User: Here is the target, a bacterial cold-shock domain (CSD) protein: MVAGRVKWFSDVKGFGFIIVDGEPEDVFVHFRVIEMAGRKTLVNDQKVELEYERTEKGPFATKVIPLNKEE
Here is the starting nanobody: QVQLQESGGGLVQAGGSLRLSCAASGNISSSAYMGWYRQAPGKEREFVAGIFSSITFYADSVKGRFTISRDNAKNTVYLQMNSLKPEDTAVYYCAAYDLSTKKDYWGQGTQVTVSS

Backbone model:
Amino acid sequence: MVAGRVKWFSDVKGFGFIIVDGEPEDVFVHFRVIEMAGRKTLVNDQKVELEYERTEKGPFATKVIPLNKEE
Amino acid sequence: QVQLQESGGGLVQAGGSLRLSCAASGNISSSAYMGWYRQAPGKEREFVAGIFSSITFYADSVKGRFTISRDNAKNTVYLQMNSLKPEDTAVYYCAAYDLSTKKDYWGQGTQVTVSS
Repeated sequence: MVAGRVKWFSDVKGFGFIIVDGEPEDVFVHFRVIEMAGRKTLVNDQKVELEYERTEKGPFATKVIPLNKEE
Repeated sequence: QVQLQESGGGLVQAGGSLRLSCAASGNISSSAYMGWYRQAPGKEREFVAGIFSSITFYADSVKGRFTISRDNAKNTVYLQMNSLKPEDTAVYYCAAYDLSTKKDYWGQGTQVTVSS
């Protein structure tokens, strides 16, 4: 798991991007990999922990854990 | 420049199958995220299935019954819907997000009606 911060997340489409220090490309995040109770969503600048892989299409989050509360 | 056109909707009895297609016109990158969403009357639009590279995602309500696939050569994404239920009745929308241009697109939707 590495630390990241949400760049933006779209509730309508259910995906967004996470910034990870040392990763030059924004990491794609789909709501299905967000581990939280209730509606799976993220807010701008929210801190997270994540696992991600690189694909030929770019970096992609495989698991995202929101790090509570701060907007 | 890119337009998405859904097809394959219609009326089907419960337990039946339909296959939706979404063709992208214009130049869309093979790196685009593509997905299916649906909206029943009086409800919010909800995620159904999505595909990024070879990775697929499904809503819990459709997992095991619906399959998303993509033909990059034809710039087309498909949704195979099996074991349809009346609660699957909705307008189904195709959506895309092109990671290289950072542009997103929606189709105009196709009606799926499942009768009991």
Where do they meet?

Expert: The nanobody covers an aromatic face formed by the target's Trp8, Phe15, Phe17, Phe28, His30 and Phe60, bordered by Lys13, Arg32 and Lys57. Numbering is sequential along each chain, not an antibody scheme. All structures and binding effects here are computed, not measured.

User: Do methionine in place of the binder's Tyr33, serine in place of Phe57, threonine in place of Ala95 and phenylalanine in place of Tyr97 weaken the interaction?

Expert: Yes, sharply, by prediction, and no reliable pose emerges. The original aromatics cover much of the target's face, so changing them together may remove too much support.

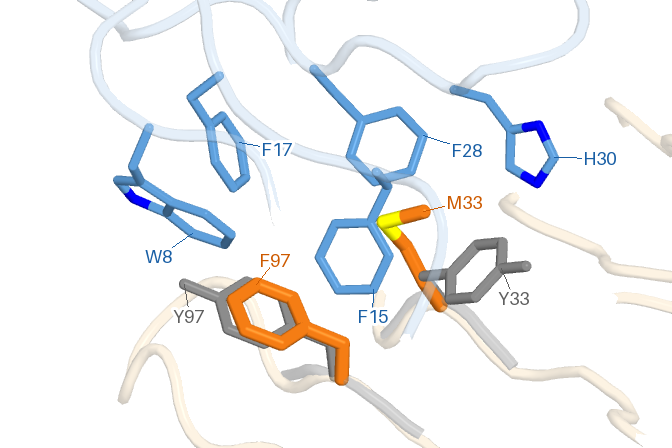
Met33 and Phe97 overlaid on the earlier pose near target Trp8, Phe15 and His30, with old side chains gray, new ones orange and target residues blue. Each close-up shows one of several predicted models, with close polar atoms joined by dashes; the text follows the consensus of the predictions, so the two can differ.

User: Would isoleucine in place of Tyr33 and glutamine in place of Ala95 be a step backward?

Expert: No, the prediction is more like standing still. Ile33 keeps contact with the target's Phe15 and Phe28 but loses the hydrogen bond to His30, while Gln95 only grazes the surface. The starting design remains the running best.

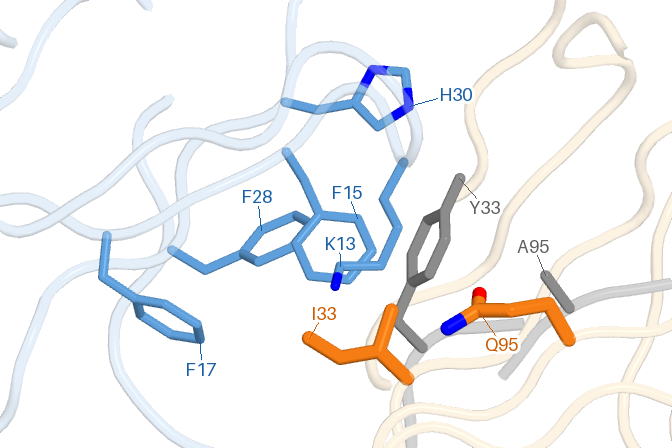
Ile33 and Gln95 near target Lys13, Phe15, Phe28 and His30.

User: Do glutamine in place of Phe52, glutamate in place of both Tyr58 and Asp104, and aspartate in place of Tyr97 cost us binding?

Expert: Yes, predicted binding falls, and the pose is uncertain. Polar groups probably make poor substitutes for the rings lying against the target's Phe60, Trp8 and Phe15.

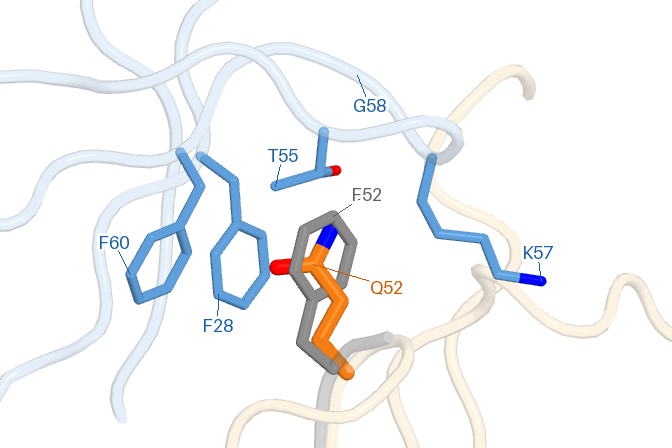
Gln52 overlaid on the earlier pose near target Lys57 and Phe60.

User: Do tryptophan in place of Tyr58 and valine in place of Tyr97 weaken the interaction?

Expert: No, it is predicted to be essentially unaffected, and neither is kept. Position 58 bonds to the target's Arg32 through its backbone, which tryptophan preserves. Val97 still touches the target's Phe15, trading Trp8 and Phe17 for Phe28.

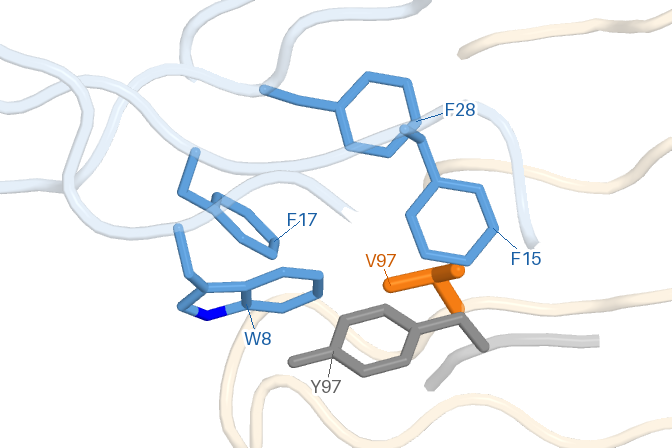
Val97 near target Trp8, Phe15, Phe17 and Phe28.

User: Would valine in place of Ile55 and tyrosine in place of Phe57 be a step backward?

Expert: No, a large predicted step forward, and this mutant becomes the running best. Val55 still rests on the target's Phe60, while Tyr57 keeps His30 and Arg32 and exchanges Phe60 for Phe28. The binder's Ser53 gains a hydrogen bond to the target's Thr55. CDR2 may sit better, though neither mutation can claim sole credit.

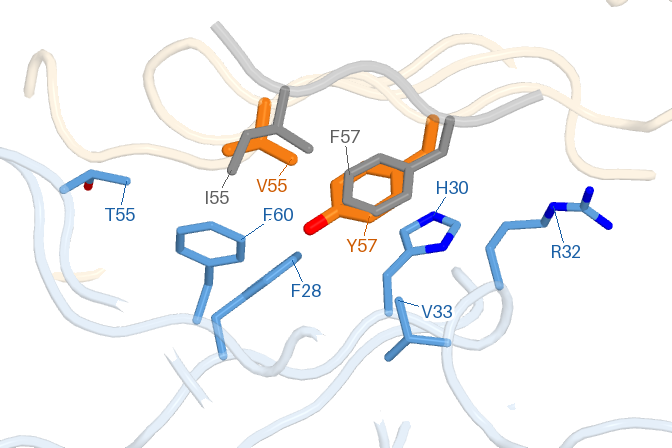
Tyr57 and Val55 near target Phe28, His30, Arg32 and Phe60.

User: Do tryptophan in place of Phe52, threonine in place of Ser54, histidine in place of Tyr97 and glutamate in place of Leu99 cost us anything?

Expert: No, predicted binding improves, and all are carried forward. Trp52's larger ring adds the target's Gly58 and Pro59 to Phe28 and Phe60, while Thr54 brushes Thr55. His97 keeps the target's Trp8 and Phe15 but leaves Phe17. Glu99 lies against Trp8 and Phe17, despite the target's like-charged Asp26 nearby. Broader packing plausibly helps.

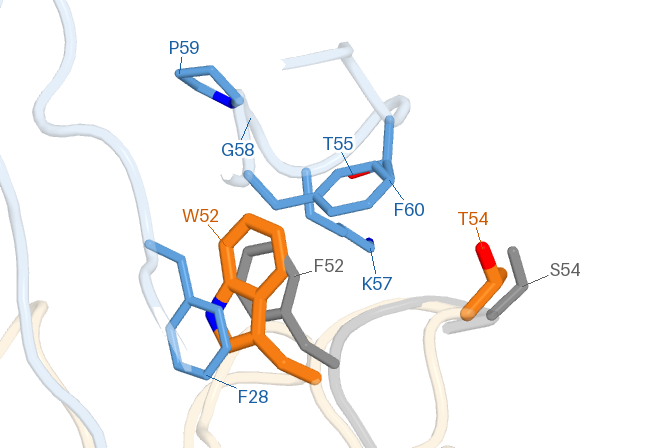
Trp52 and Thr54 near target Phe28, Thr55, Pro59 and Phe60.

User: Does phenylalanine in place of both Tyr33 and Tyr57 weaken the interaction?

Expert: Yes, greatly, in the prediction. Both rings keep their packing partners, but position 33 loses its hydrogen bond to the target's His30, and binder contacts with Lys13 shift. Ile33 was tolerated without that bond, so the missing hydroxyl at 57 may matter too.

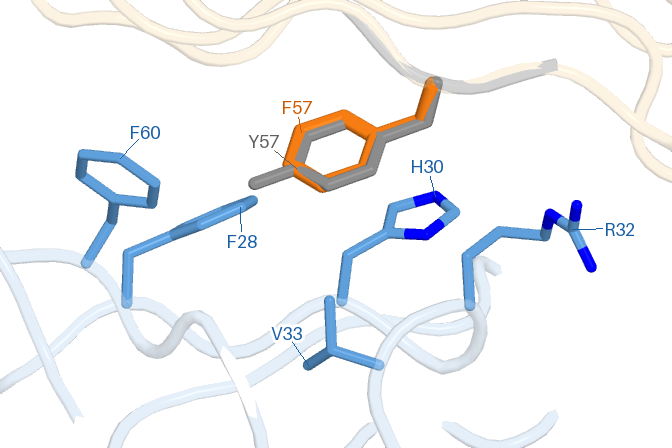
Phe57 near target Phe28, His30 and Arg32.

User: Would tryptophan in place of both Ser30 and Glu99, with glutamate in place of Val55, be a step backward?

Expert: Yes, modelled binding worsens markedly. Trp30 cannot keep serine's hydrogen bond to the target's Lys57, Glu55 puts a charge against Phe60, and Trp99 loses Trp8 and Phe17. Extra bulk does not guarantee contact.

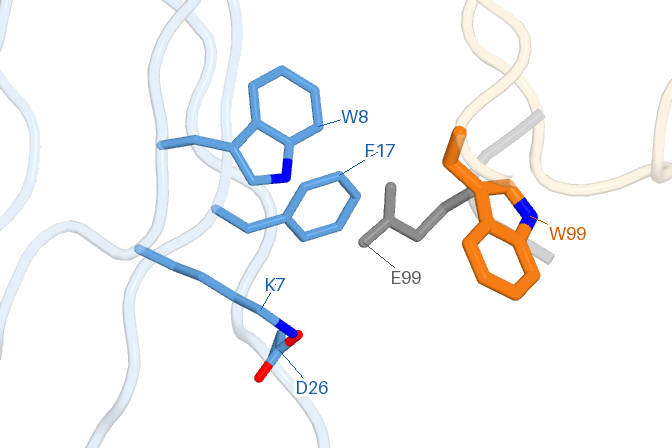
Trp99 near target Trp8, Phe17 and Asp26.

User: Do glutamate in place of Tyr33, asparagine in place of Ser53 and isoleucine in place of Val55 cost us binding?

Expert: Yes, much predicted binding is lost. Glu33 leaves the target's His30 and sets a charge against Phe15 and Phe28, which is probably unfavorable. Asn53 loses the target's Thr55, while Ile55 keeps Phe60.

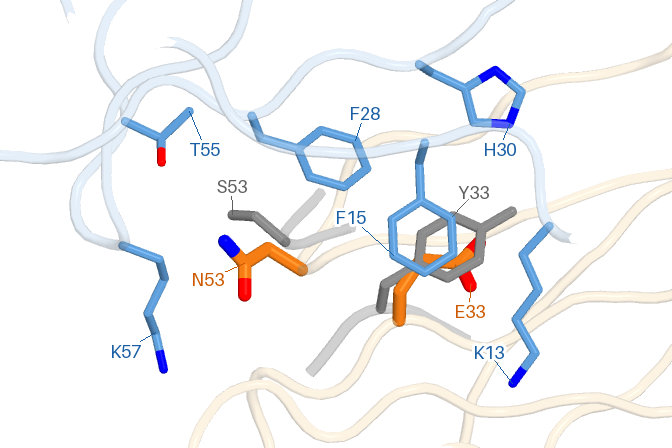
Glu33 and Asn53 near target Phe15, Phe28, His30 and Thr55.

User: Do alanine in place of Tyr33, methionine in place of both Trp52 and His97, and tyrosine in place of Ser53 weaken the interaction?

Expert: Yes, a steep drop is predicted, with no dependable pose. The rings covering the target's Trp8, Phe15, Phe28 and Phe60 go together, and tyrosine may crowd Thr55.

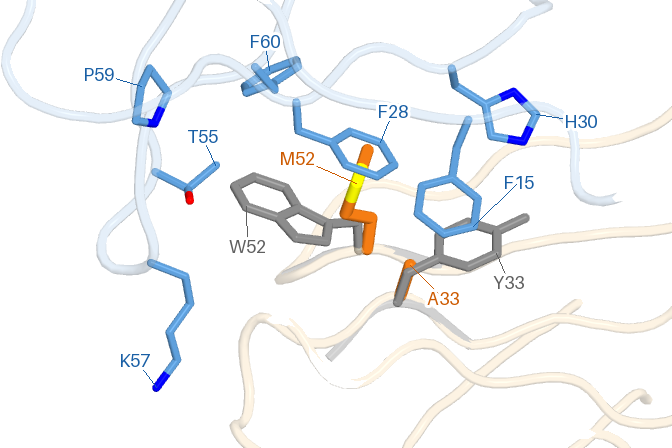
Met52 and Ala33 overlaid on the earlier pose near target Phe15, Phe28 and Phe60.

User: Would asparagine in place of Ser31, arginine in place of Tyr57 and threonine in place of Tyr58 be a step backward?

Expert: Yes, a large one by prediction. Arg57 loses the target's Phe28 and brings positive charge beside Arg32, a likely repulsion. The binder's Tyr33 also slips off the target's His30. Asn31 only skims the target's Lys57, while Thr58 keeps its backbone bond.

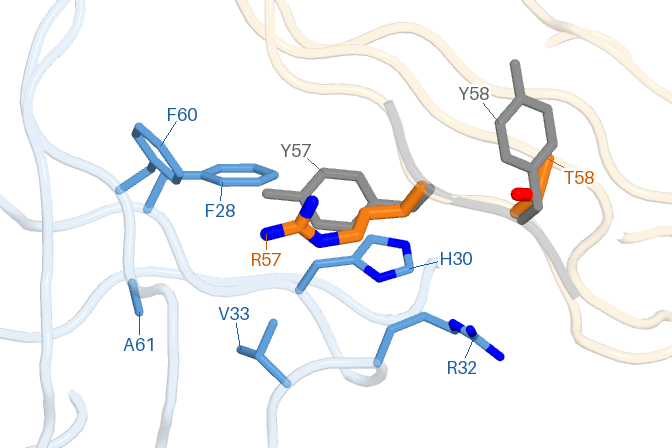
Arg57 and Thr58 near target Phe28, His30 and Arg32.

User: Do arginine in place of Tyr33 and threonine in place of Tyr58 cost us binding?

Expert: Yes, the predicted loss is heavy and the pose unresolved. Threonine preserved the backbone bond before, so I suspect the arginine, a charge where tyrosine met the target's Phe15, Phe28 and His30.

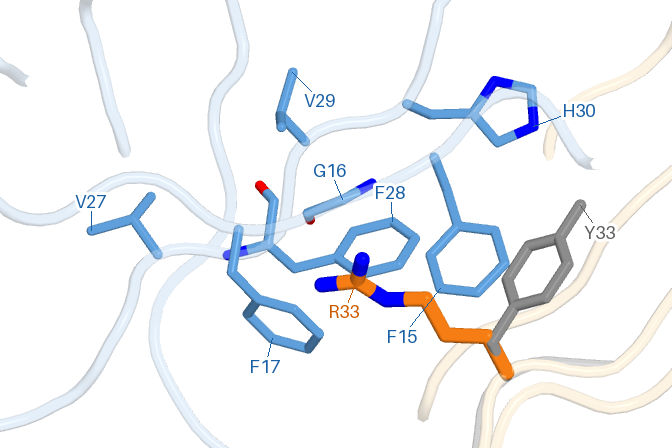
Arg33 overlaid on the earlier pose near target Phe15, Phe28 and His30.

User: Do alanine in place of Ser53, lysine in place of Ser100 and glycine in place of Lys103 weaken the interaction?

Expert: No, it is predicted to tighten, making this mutant the running best. Ala53 still nestles against the target's Thr55 and Lys57 without serine's hydrogen bond. Positions 100 and 103 make no lasting contact before or after, so these contacts don't explain the gain.

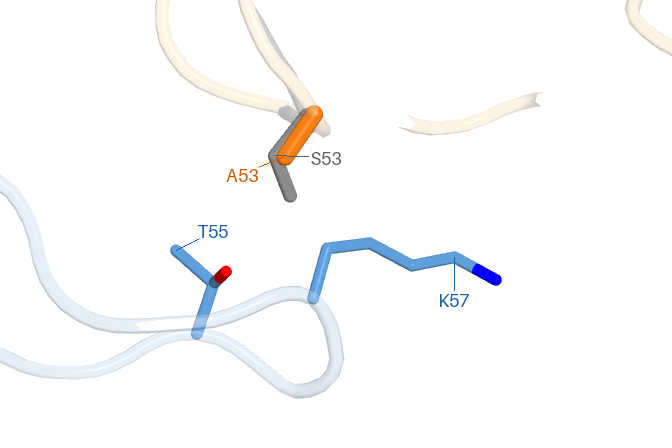
Ala53 near target Thr55 and Lys57.

User: Would phenylalanine in place of Trp52 and methionine in place of Glu99 be a step backward?

Expert: Yes, computed binding worsens greatly. Phe52 no longer reaches the target's Gly58 and Pro59. In the running best, Glu99 both touches and hydrogen-bonds to the target's Trp8, whereas methionine keeps only Phe17. Those losses apparently outweigh relieving the repulsion from Asp26.

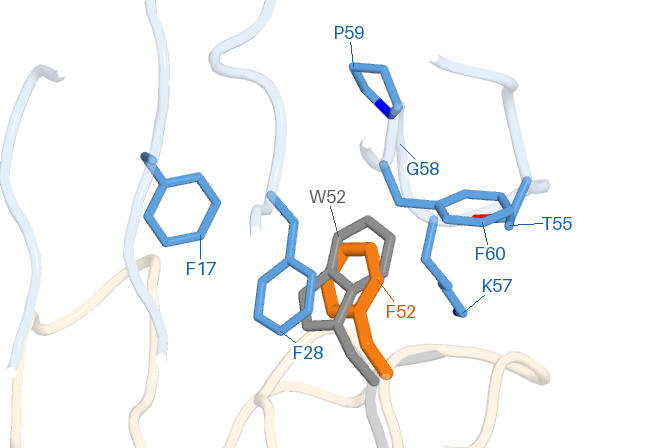
Phe52 near target Phe28, Gly58, Pro59 and Phe60.

User: Do threonine in place of Ala53 and tyrosine in place of His97 cost us anything?

Expert: Yes, some predicted binding is lost. Thr53 loses the target's Thr55. Tyr97 keeps the target's Trp8 and Phe15, but the binder's Glu99 parts from Trp8, perhaps displaced by the larger ring.

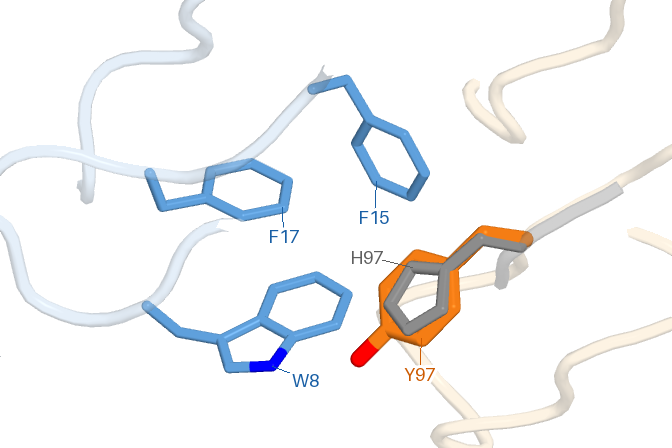
Tyr97 near target Trp8, Phe15 and Phe17.

User: Do valine in place of Tyr33, tryptophan in place of Tyr58, glycine in place of Asp104 and lysine in place of Tyr105 weaken the interaction?

Expert: Yes, severely in the model, which settles on no clear pose. Besides shrinking position 33, this removes the salt bridge to the target's Lys13 and may put a positive charge nearby.

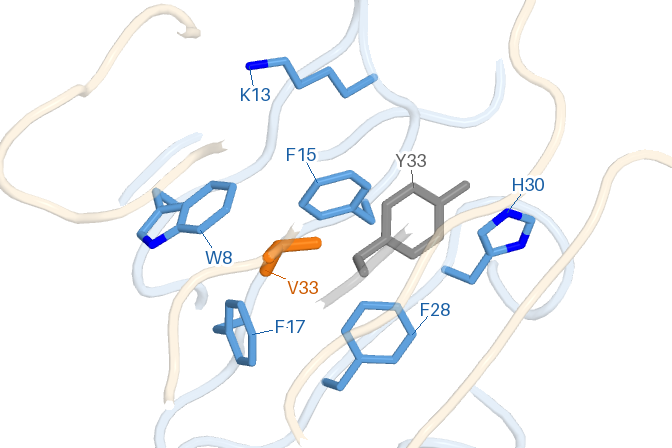
Val33 overlaid on the earlier pose near target Phe15, Phe28 and His30.

User: Would leucine in place of both Trp52 and His97, with phenylalanine in place of Tyr57, be a step backward?

Expert: Yes, a long way back by prediction, and the pose is doubtful. Leucine probably cannot match tryptophan's reach from the target's Phe28 to Pro59, though the other mutations may contribute.

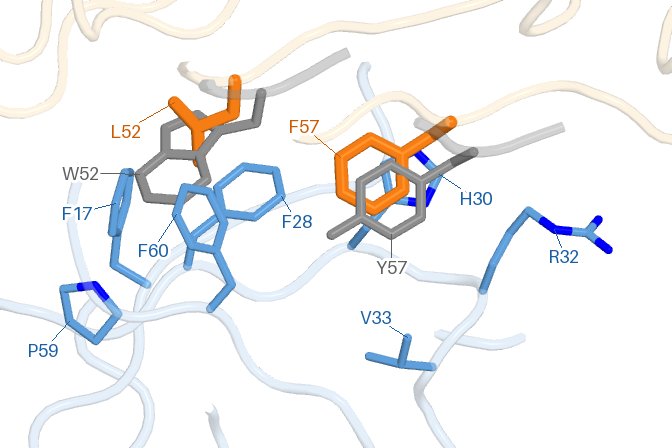
Leu52 and Phe57 overlaid on the earlier pose near target Phe28, His30 and Phe60.

User: Do proline in place of Ser31, phenylalanine in place of Trp52 and lysine in place of Ala53 cost us binding?

Expert: Yes, a great deal, as modelled. Pro31 leaves the target's Lys57, and Phe52 retains only Phe28. Lys53 gains a hydrogen bond to the backbone of the target's Lys57 but loses Thr55. The binder's Ser30 and Tyr33 also lose their hydrogen bonds, suggesting wider loosening.

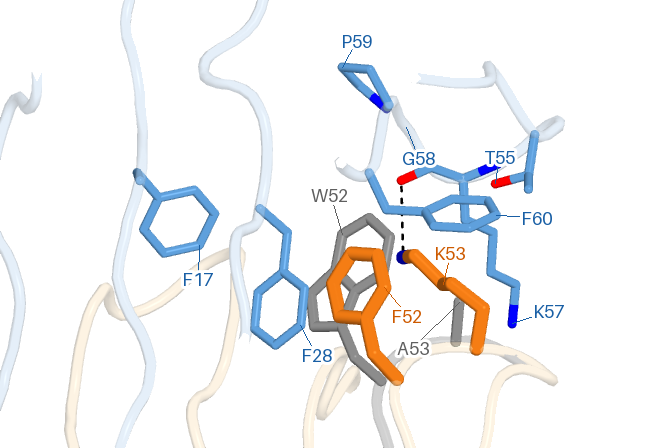
Phe52 and Lys53 near target Phe28, Thr55, Lys57 and Phe60.

User: Do tyrosine in place of Val55, phenylalanine in place of His97 and tryptophan in place of Asp104 weaken the interaction?

Expert: Yes, substantially by prediction, with no trustworthy pose. The salt bridge to the target's Lys13 goes, and larger rings may crowd Phe60 and Trp8.

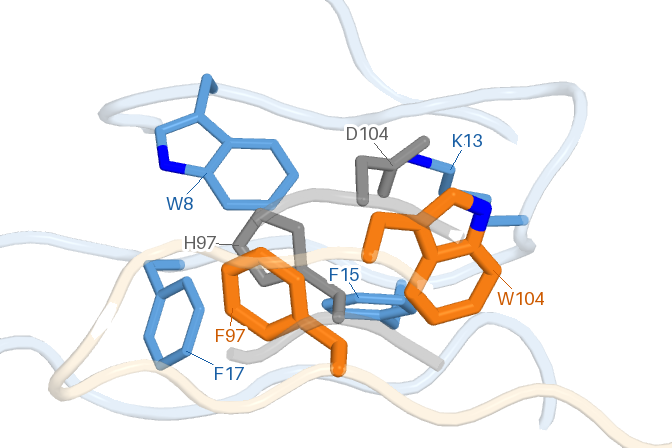
Phe97 and Trp104 overlaid on the earlier pose near target Trp8, Lys13 and Phe15.

User: Which design comes out best overall?

Expert: The mutant carrying Trp52, Ala53, Thr54, Val55, Tyr57, His97, Glu99, Lys100 and Gly103. It is predicted to bind far better than the start, with a confidently modelled interface.
Its sequence is: QVQLQESGGGLVQAGGSLRLSCAASGNISSSAYMGWYRQAPGKEREFVAGIWATVTYYADSVKGRFTISRDNAKNTVYLQMNSLKPEDTAVYYCAAHDEKTKGDYWGQGTQVTVSS

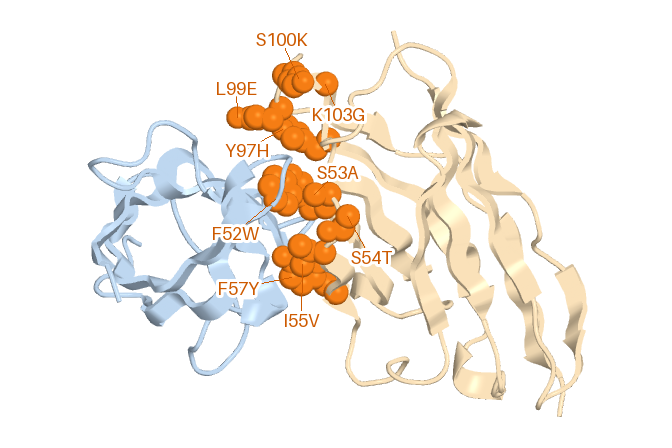
The final complex, with the target pale blue, the binder pale orange and side chains that differ from the start as orange spheres.

User: What does this target want from a binder?

Expert: The predictions favor rings across its aromatic face: the binder's Tyr33 on Phe15, Phe28 and His30, Trp52 spanning Phe28 to Pro59 and Phe60, and Tyr57 beside His30 and Arg32. They favor a small residue at binder position 53, a compact hydrophobic one at 55, and His97 with Glu99 around the target's Trp8.

At the rim, the favored design pairs its Asp60 with the target's Arg32 and its Asp104 with Lys13, supported by backbone hydrogen bonds from positions 58, 96 and 105.

The predictions discourage charges at binder positions 33, 55 and 57, a smaller side chain at 52, bulk at 53, and losing Asp104. Because mutations always came in groups, each single-position preference remains an inference.